# Side-chain requirements of an antibody Fv directed at a Sinomonas HPt domain-containing protein

A helical glutamate, approached by three consecutive residues of one antibody loop, distinguishes this site on an HPt domain-containing protein from Sinomonas. Further glutamates lie beside it, while a cluster of arginines on another helix faces the light chain. All structures and outcomes described here are predictions, unsupported by any measurement of affinity.

Target sequence: MTVSEGDHKHPPPGSPLLDPRVLRELAEDVGAPAAASFAREFAGMWPRRRTALARALAHDDADGAMEAVLSMRVSSAMVGARRLEELAAQLETSLRTRGLAGAAPYVEDVEHCGEETAHVLSAQSESGHHPW

Starting Fv: VH: QITLKESGPTLVKPTQTLTLTCTFSGFSLNTVLVSISWIRQPPGKALEWLALIYAHDYKINNPSLKSRLTVTKDTSKNQVVLTMTNMDPVDTATYYCARSVDMTEDHYWGQGTLVTVSS VL: DIQMTQSPSSLSTSVGDRVTITCRASQGIDDVLAWYQQKPGKAPKLLIYEASKLRSGVASRFSGSGSGTDFTFTISSLQPEDVATYFCQQILSYPYTFGQGTKLEIK

Predicted structure:
């Protein structure tokens, strides 16, 4: 039932899904509408980032997989998506040390976390009830 | 050879819960990026994607039906189960399960099972 | 949700004719689109994935093109066995929505 049921080979992420201070500080600098737009852009790009990783894995493209993961980590940091940032960092290390085989323990968790992050950012930016 | 087959009731009364089982062979749901999806098609109408489940219990439900749908798996039996609550005549459709591997040509569908929702 | 709109909804043409079916996404989906053939009483069969890649074993008269929001499916020379309903599906963003289908018939 849970992610921990005998098939995980990486530490569970300890970070919160989002650090609201990151987008709050952006909103203080450039205004709430601009910060909301930035959050929506992250949410809109997530399917493409997920697909880039999936395609790289399907095509045995180690360089493409690393590029996709780095893009995930960097973009997560920019919106305060701490859990996704942590998972992407762990996946990055695993790819570097184990090649494409290092992706298997992480892919589903990364996809799950990224989808949750994108959903929350998209829903909050539209509703006007932001954690920033 | 990869095969999938849907099984369950063919007639359900309104408000009842539908439970469908997808039994598959020729693979195990243990491989990264392999998923089993549920799709339905009302007679003469468009296909509607309902949900999917991956090897490590990652699940996505169609948001328009999210509170009604539950997908579970039993890896030891090579089965995925769809549960759909509060059935209504508009839910009358052929229900399919399908295997796919993201970004590849690896796609296999079951034959489908018609579920009629009627008093 | 990304809506997929197919055109035309039905088409009747002659054996040997070129068939063109279009699919439009309500927002950009890059090339993450599949085309299916469904014969009466049967499950859909994948023909084309990633907008333009032909599945192994599918006849070369079938092809696909496009990216972004506008996609085209082509049968270069219609054969009697191609009578079916054809539809597209975007697989970029959940839920993975389908076009409403194009019923293809021979005159």
């Amino acid at each position: 039932m849970t992610v921990s049921e005998g098939d995980h080979k990486h530490p569970p992420p300890g970070s919160p899904l989002l650090d609201p201070r990151v987008l709050r500080e952006l909103a203080e600098d450039v205004g709430a509408p601009a910060a909301a737009s930035f959050a929506r852009e992250f949410a809109g790009m997530w399917p493409r980032r997920r697909t880039a990783l999936a395609r790289a894995l399907a095509h045995d493209d180690a360089d493409g997989a690393m590029e996709a993961v780095l893009s995930m980590r960097v973009s997560s940091a920019m919106v305060g998506a701490r859990r996704l940032e942590e998972l992407a960092a762990q996946l990055e290390t695993s790819l570097r040390t184990r090649g494409l085989a290092g992706a298997a323990p992480y892919v589903e968790d990364v996809e799950h976390c990224g989808e949750e992050t994108a959903h929350v950012l998209s829903a909050q930016s539209e509703s006007g009830h932001h954690p920033w | 050879q990869i095969t999938l087959k849907e099984s369950g009731p063919t007639l359900v009364k309104p408000t009842q819960t539908l439970t469908l089982t997808c039994t598959f062979s020729g693979f195990s749901l243990n491989t990264v990026l392999v998923s089993i999806s549920w799709i339905r098609q009302p007679p003469g109408k468009a296909l509607e994607w309902l949900a999917l489940i991956y090897a490590h219990d990652y699940k996505i439900n169609n948001p328009s039906l999210k509170s009604r749908l539950t997908v579970t798996k039993d890896t030891s039996k090579n089965q995925v189960v769809l549960t759909m609550t509060n059935m209504d005549p508009v839910d009358t459709a052929t229900y399919y399960c399908a295997r796919s591997v993201d970004m590849t040509e690896d796609h296999y569908w079951g034959q489908g099972t018609l579920v009629t929702v009627s008093s | 949700d990304i809506q997929m709109t197919q055109s035309p909804s039905s088409l009747s043409t002659s054996v040997g004719d070129r068939v063109t079916i279009t699919c439009r996404a309500s927002q950009g989906i890059d090339d993450v689109l599949a085309w299916y053939q469904q014969k009466p009483g049967k499950a859909p069969k994948l023909l084309i994935y990633e907008a333009s890649k032909l599945r192994s074993g599918v006849a070369s008269r079938f092809s696909g093109s496009g990216s972004g929001t506008d996609f085209t499916f082509t049968i270069s020379s219609l054969q009697p066995e191609d009578v079916a309903t054809y539809f597209c599906q975007q697989i970029l963003s959940y839920p993975y929505t389908f076009g409403q289908g194009t019923k293809l018939e021979i005159k």

Numbering is sequential along each chain. Antibody residues are marked heavy or light, and unmarked residues belong to the target. Initially, CDR-H2 meets that glutamate, E108, along with E111 and H112. CDR-H1 covers a nonpolar patch around V107, and light-chain carboxylates pair with R48 and R55. Each variant is made from and compared with the working design, the best obtained so far.

1. With heavy L33I, the modelled interface deteriorates sharply. The leucine in CDR-H1 rests against A54, L57 and V107, whereas the variant cannot be placed reliably on the target. Both residues are hydrophobic, so the fault may lie in isoleucine's branching next to the backbone.

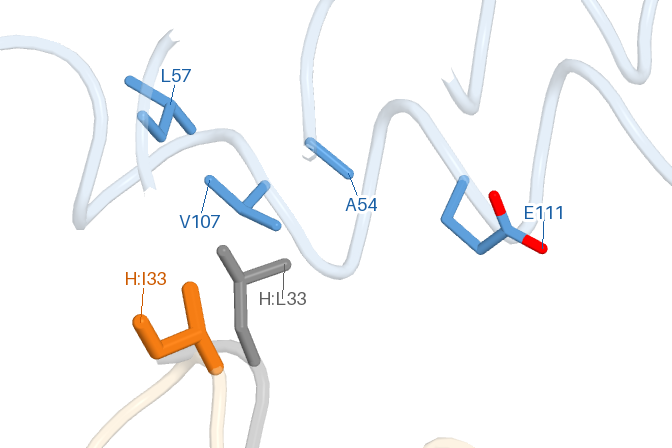
Heavy L33I beside A54, L57 and V107, with the old side chain gray, the new one orange and target residues blue. Here and below, any dashes link polar atoms that lie close in one sampled model; the description keeps to bonds found in a majority of the models.

2. Heavy Y58G is strongly disfavored by the calculation. The tyrosine lies against E111 and H112, and without it no dependable binding mode emerges. Glycine removes that contact surface and may also loosen CDR-H2.

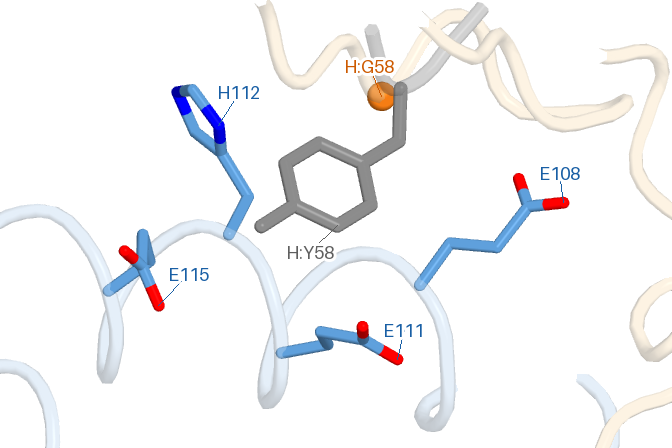
Heavy Y58G with target E108, E111, H112 and E115.

3. The calculation heavily disfavors heavy L33Y. Leucine's fit against A54, L57 and V107 gives way to an uncertain complex. Taken with the isoleucine result, this suggests that the patch selects for shape and accommodates neither altered branching nor a large, polar-tipped ring.

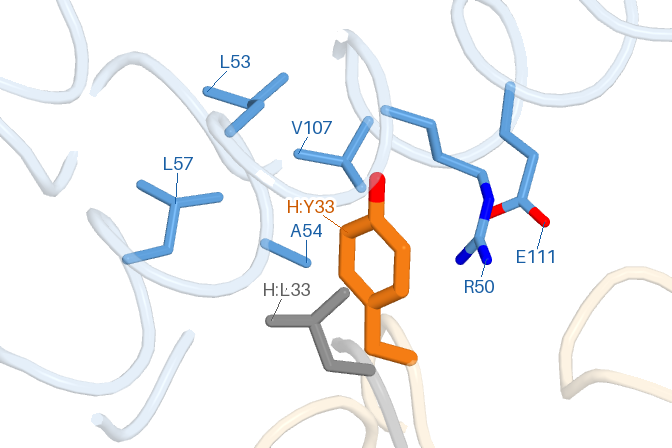
Heavy L33Y among target A54, L57, V107 and E111.

4. Light L92Y causes a large deterioration of the modelled interface. This CDR-L3 leucine touches P47 and R48 and hydrogen-bonds to R50 through its backbone. The variant has no well-defined placement, perhaps because the ring is too bulky for so close an approach.

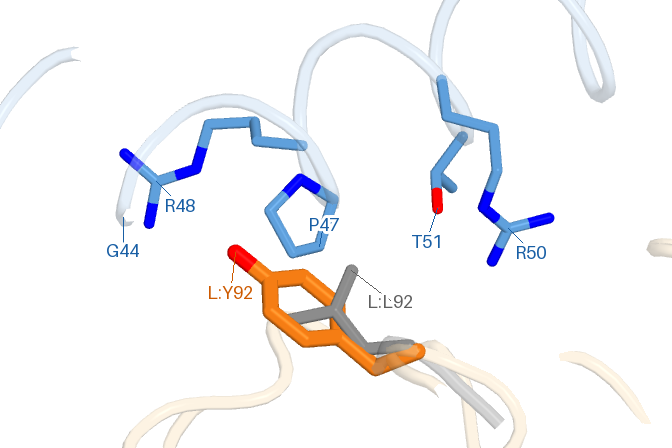
Light L92Y near target P47, R48 and R50.

5. Heavy Y54D is disfavored by a wide margin. The tyrosine leans on E108, while the aspartate variant yields no trustworthy structure of the complex. Loss of the ring is plausibly compounded by repulsion from E108 and E111.

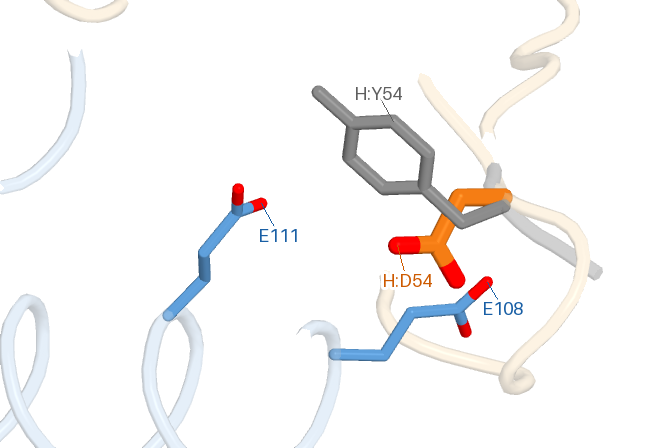
Heavy Y54D, overlaid on the working design's pose, with target E108 and E111.

6. On introducing light V32M, the modelled interface deteriorates severely. The valine only grazes T51 and R55, yet methionine leaves the docking unresolved. Such marginal contacts do not explain the size of the effect, although the longer side chain may lack room.

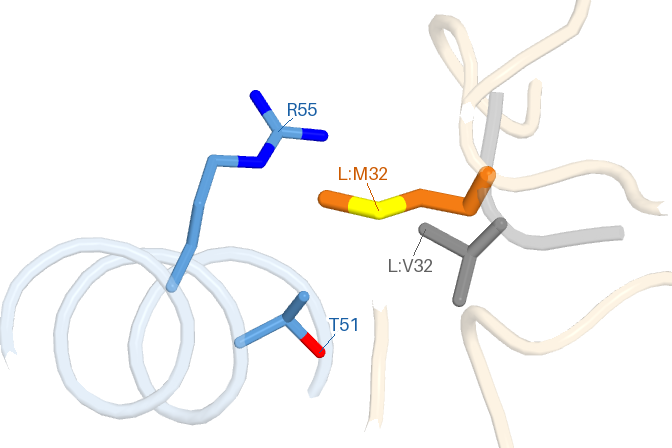
Light V32M opposite target T51 and R55.

7. Light D31E is strongly disfavored, so the starting sequence remains the working design. The aspartate forms a salt bridge with R55, but the glutamate variant finds no reliable orientation. Since charge is conserved, the reach of the carboxylate probably matters.

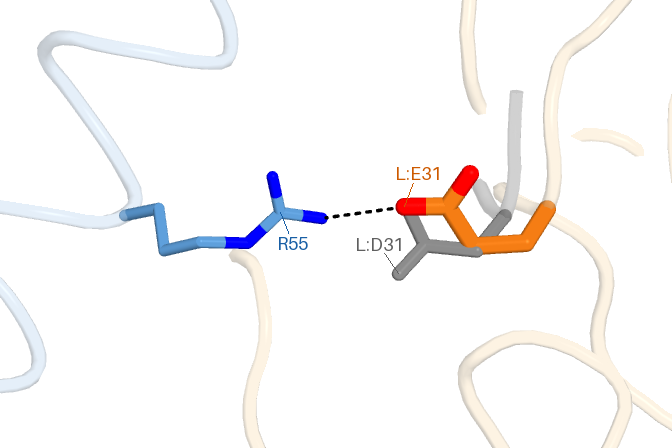
Light D31E and target R55.

8. With heavy H56K, the modelled interface improves, and the change is carried forward. Lysine preserves histidine's contact and backbone hydrogen bond with E108. It also touches H8, hydrogen-bonds to the backbone of P105 and forms a salt bridge with D109, while heavy V32 and heavy L33 gain contacts with E108. A long, flexible cation appears well suited to this acidic surface.

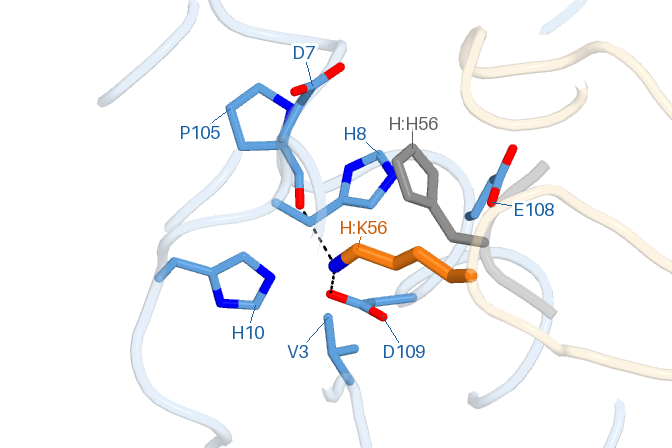
Heavy H56K with target H8, P105, E108 and D109.

9. The calculation disfavors light E50N. Glutamate makes a salt bridge with R55 and a hydrogen bond to H59, whereas asparagine merely brushes R55. The hydrogen bond from light K53 to H59 also disappears. The shorter, neutral amide presumably lacks both the reach and the charge needed here, and glutamate stays.

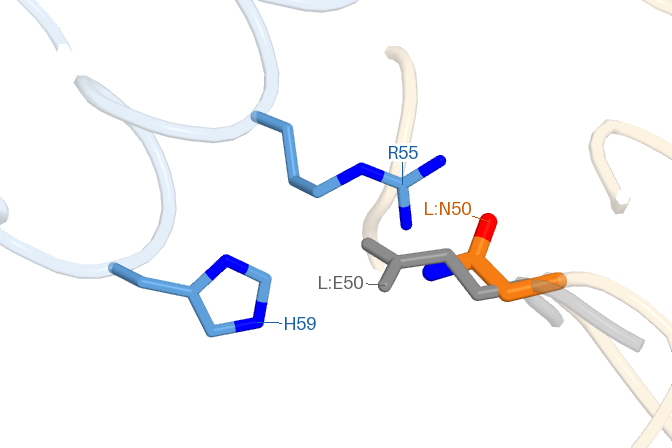
Light E50N beside target R55 and H59.

10. Heavy M103W leaves the modelled interface about as good as before and is not adopted. Tryptophan covers T51, A54 and R55 as methionine does and adds a backbone hydrogen bond to H59, while CDR-H1 exchanges some contacts for others. This CDR-H3 position seems to tolerate extra bulk without profiting from it.

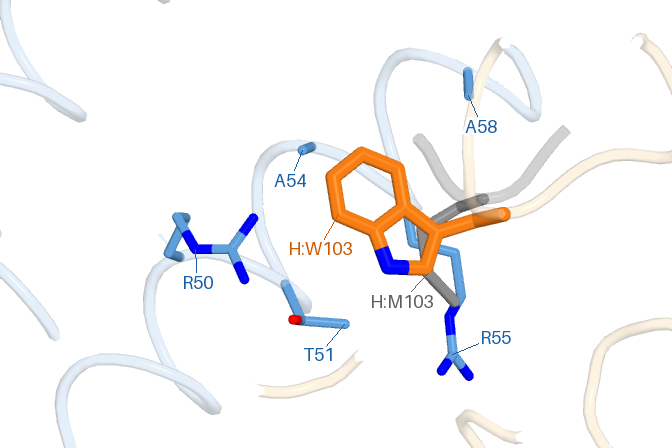
Heavy M103W against target T51, A54 and R55.

11. Heavy Y54R is strongly favored by the calculation and enters the working design. Arginine retains tyrosine's contact with E108 and adds a salt bridge to E111, and the backbone of heavy A55 regains its hydrogen bond to E108. These gains apparently outweigh losses that include a salt bridge between heavy D102 and R50. The opposite result with aspartate supports a preference for positive charge here.

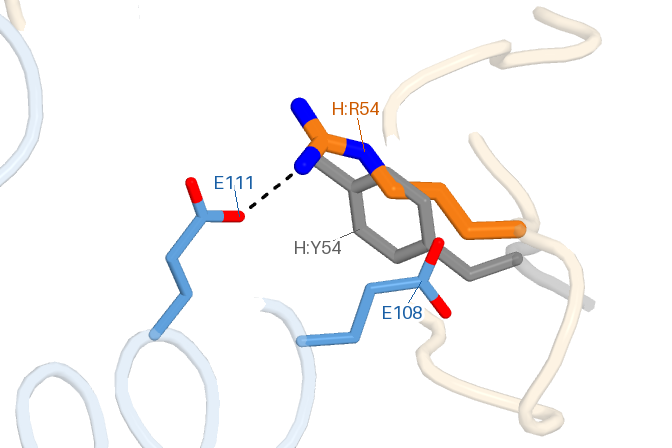
Heavy Y54R with target E108 and E111.

12. The calculation is essentially indifferent to heavy N30L, and asparagine is kept. Its faint contacts with E5 and H8 are replaced by a contact with S4 and a backbone-to-backbone hydrogen bond with V3, while heavy T31 reaches T2. The target's N-terminal segment may be too mobile for these additions to count.

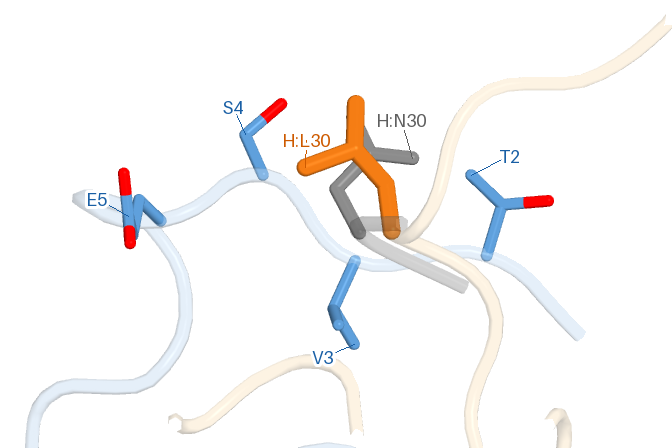
Heavy N30L alongside target T2, V3, S4 and E5.

13. Under light D30Q, the modelled interface deteriorates greatly. Aspartate sits against R48 in a salt bridge, but glutamine scarcely reaches R48 or R55. The Fv shifts, and heavy A55 loses its hydrogen bond to E108, suggesting that this charge pair helps to position both chains.

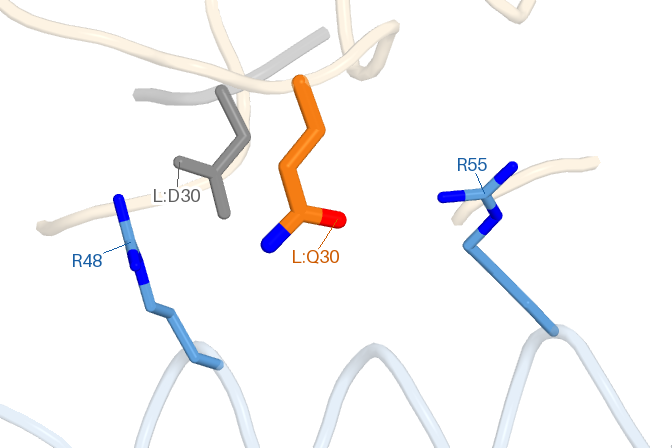
Light D30Q near target R48 and R55.

14. Heavy I60Y improves the modelled interface and is retained. Isoleucine only skims E115, whereas tyrosine spreads across E111, H112 and E115, and heavy Y58 gains a hydrogen bond to D109. The broader coverage probably compensates for lost heavy V32 contacts and for heavy R54 now lying near the similarly charged R50.

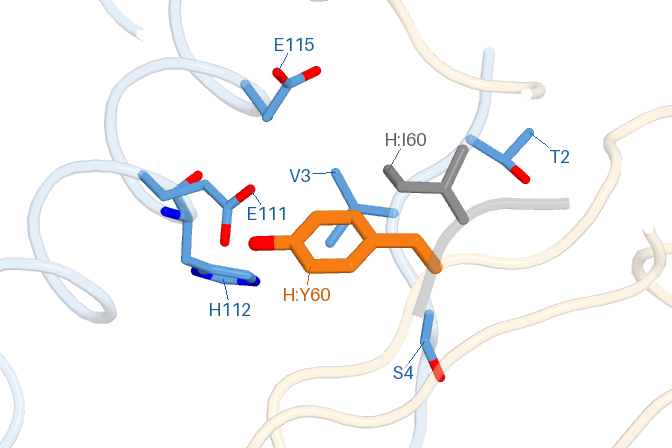
Heavy I60Y with target E111, H112 and E115.

15. Heavy K56F is heavily disfavored. Phenylalanine keeps the interactions with E108 and meets V3, S4 and H8, but forfeits the D109 salt bridge and the P105 hydrogen bond. The Fv moves, and heavy Y58 also loses D109. Nonpolar contact seems a poor substitute for lysine's charged tip.

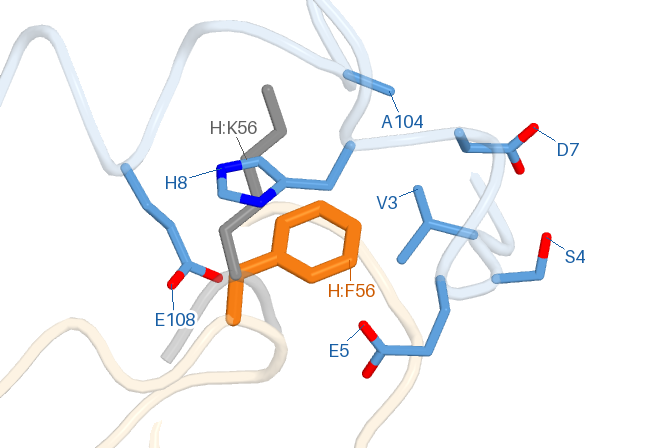
Heavy K56F among target V3, S4, H8 and E108.

16. With heavy Y58R, the modelled interface deteriorates. Tyrosine by now contacts H10, E108, D109 and H112 and hydrogen-bonds to D109. Arginine forms a salt bridge with D109 but gives up H10, and heavy T104 parts from A58. Together with the glycine result, this implies that the ring offers something a long cation only partly replaces.

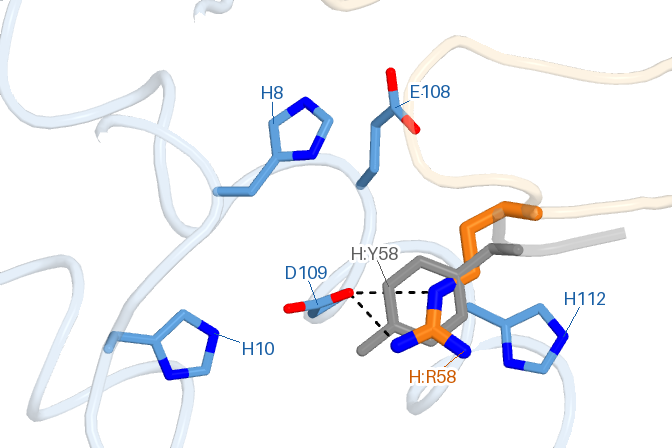
Heavy Y58R beside target H10, E108, D109 and H112.

17. The calculation strongly disfavors heavy Y60A. Where tyrosine spans E111, H112 and E115, alanine makes no persistent contact, and heavy Y58 loses its hold on D109. The order of tyrosine over both isoleucine and alanine suggests that a large side chain is needed to reach the helix and perhaps to support the neighboring ring.

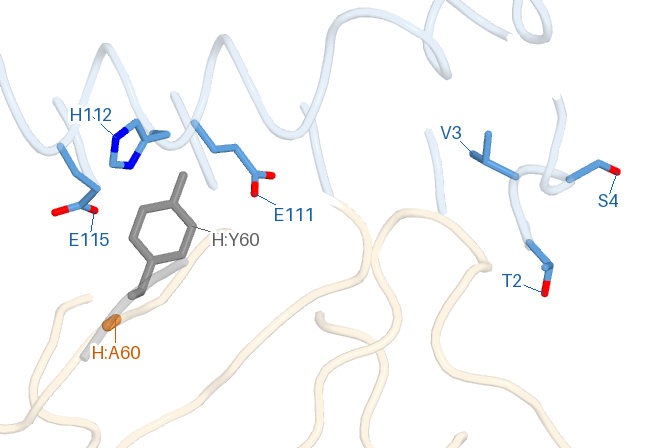
Heavy Y60A opposite target E111, H112 and E115.

The best design overall carries heavy H56K/Y54R/I60Y, all in CDR-H2, with the light chain unchanged. It is strongly favored over the starting Fv, and its interface is predicted with confidence.

Final Fv: VH: QITLKESGPTLVKPTQTLTLTCTFSGFSLNTVLVSISWIRQPPGKALEWLALIRAKDYKYNNPSLKSRLTVTKDTSKNQVVLTMTNMDPVDTATYYCARSVDMTEDHYWGQGTLVTVSS VL: DIQMTQSPSSLSTSVGDRVTITCRASQGIDDVLAWYQQKPGKAPKLLIYEASKLRSGVASRFSGSGSGTDFTFTISSLQPEDVATYFCQQILSYPYTFGQGTKLEIK

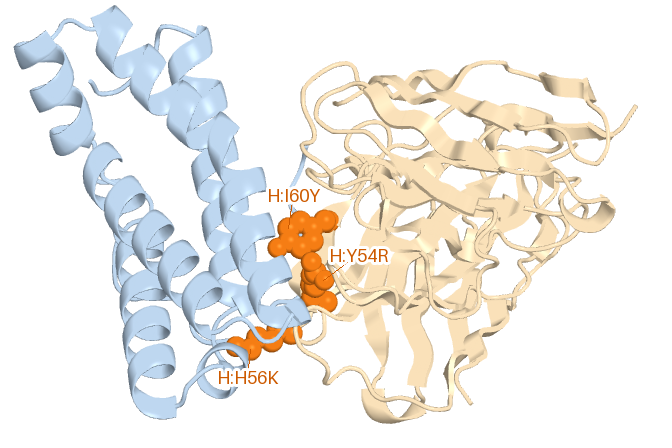
The final complex, with the target pale blue, the Fv pale orange and the side chains that differ from the start as orange spheres.

Against this target, the predictions favor a binder that complements two oppositely charged surfaces. The acidic helix calls for long cations, arginine at heavy 54 for E111 and lysine at heavy 56 for D109, supported by tyrosines at heavy 58 and 60 around H112. The basic helix calls for carboxylates, aspartate at light 30 for R48, and aspartate at light 31 with glutamate at light 50 for R55. Leucines at heavy 33 and light 92 and valine at light 32 are preferred to the replacements tested, whereas heavy 30 and 103 show some latitude.

The calculations argue against neutralizing the light-chain carboxylates, placing an acid near E108, removing the charge at heavy 56, or trading either tyrosine at heavy 58 and 60 for a small residue. Charge matching alone is insufficient, as arginine at heavy 58 shows, and even conservative changes of shape or length at heavy 33 and light 31 carry a large predicted cost.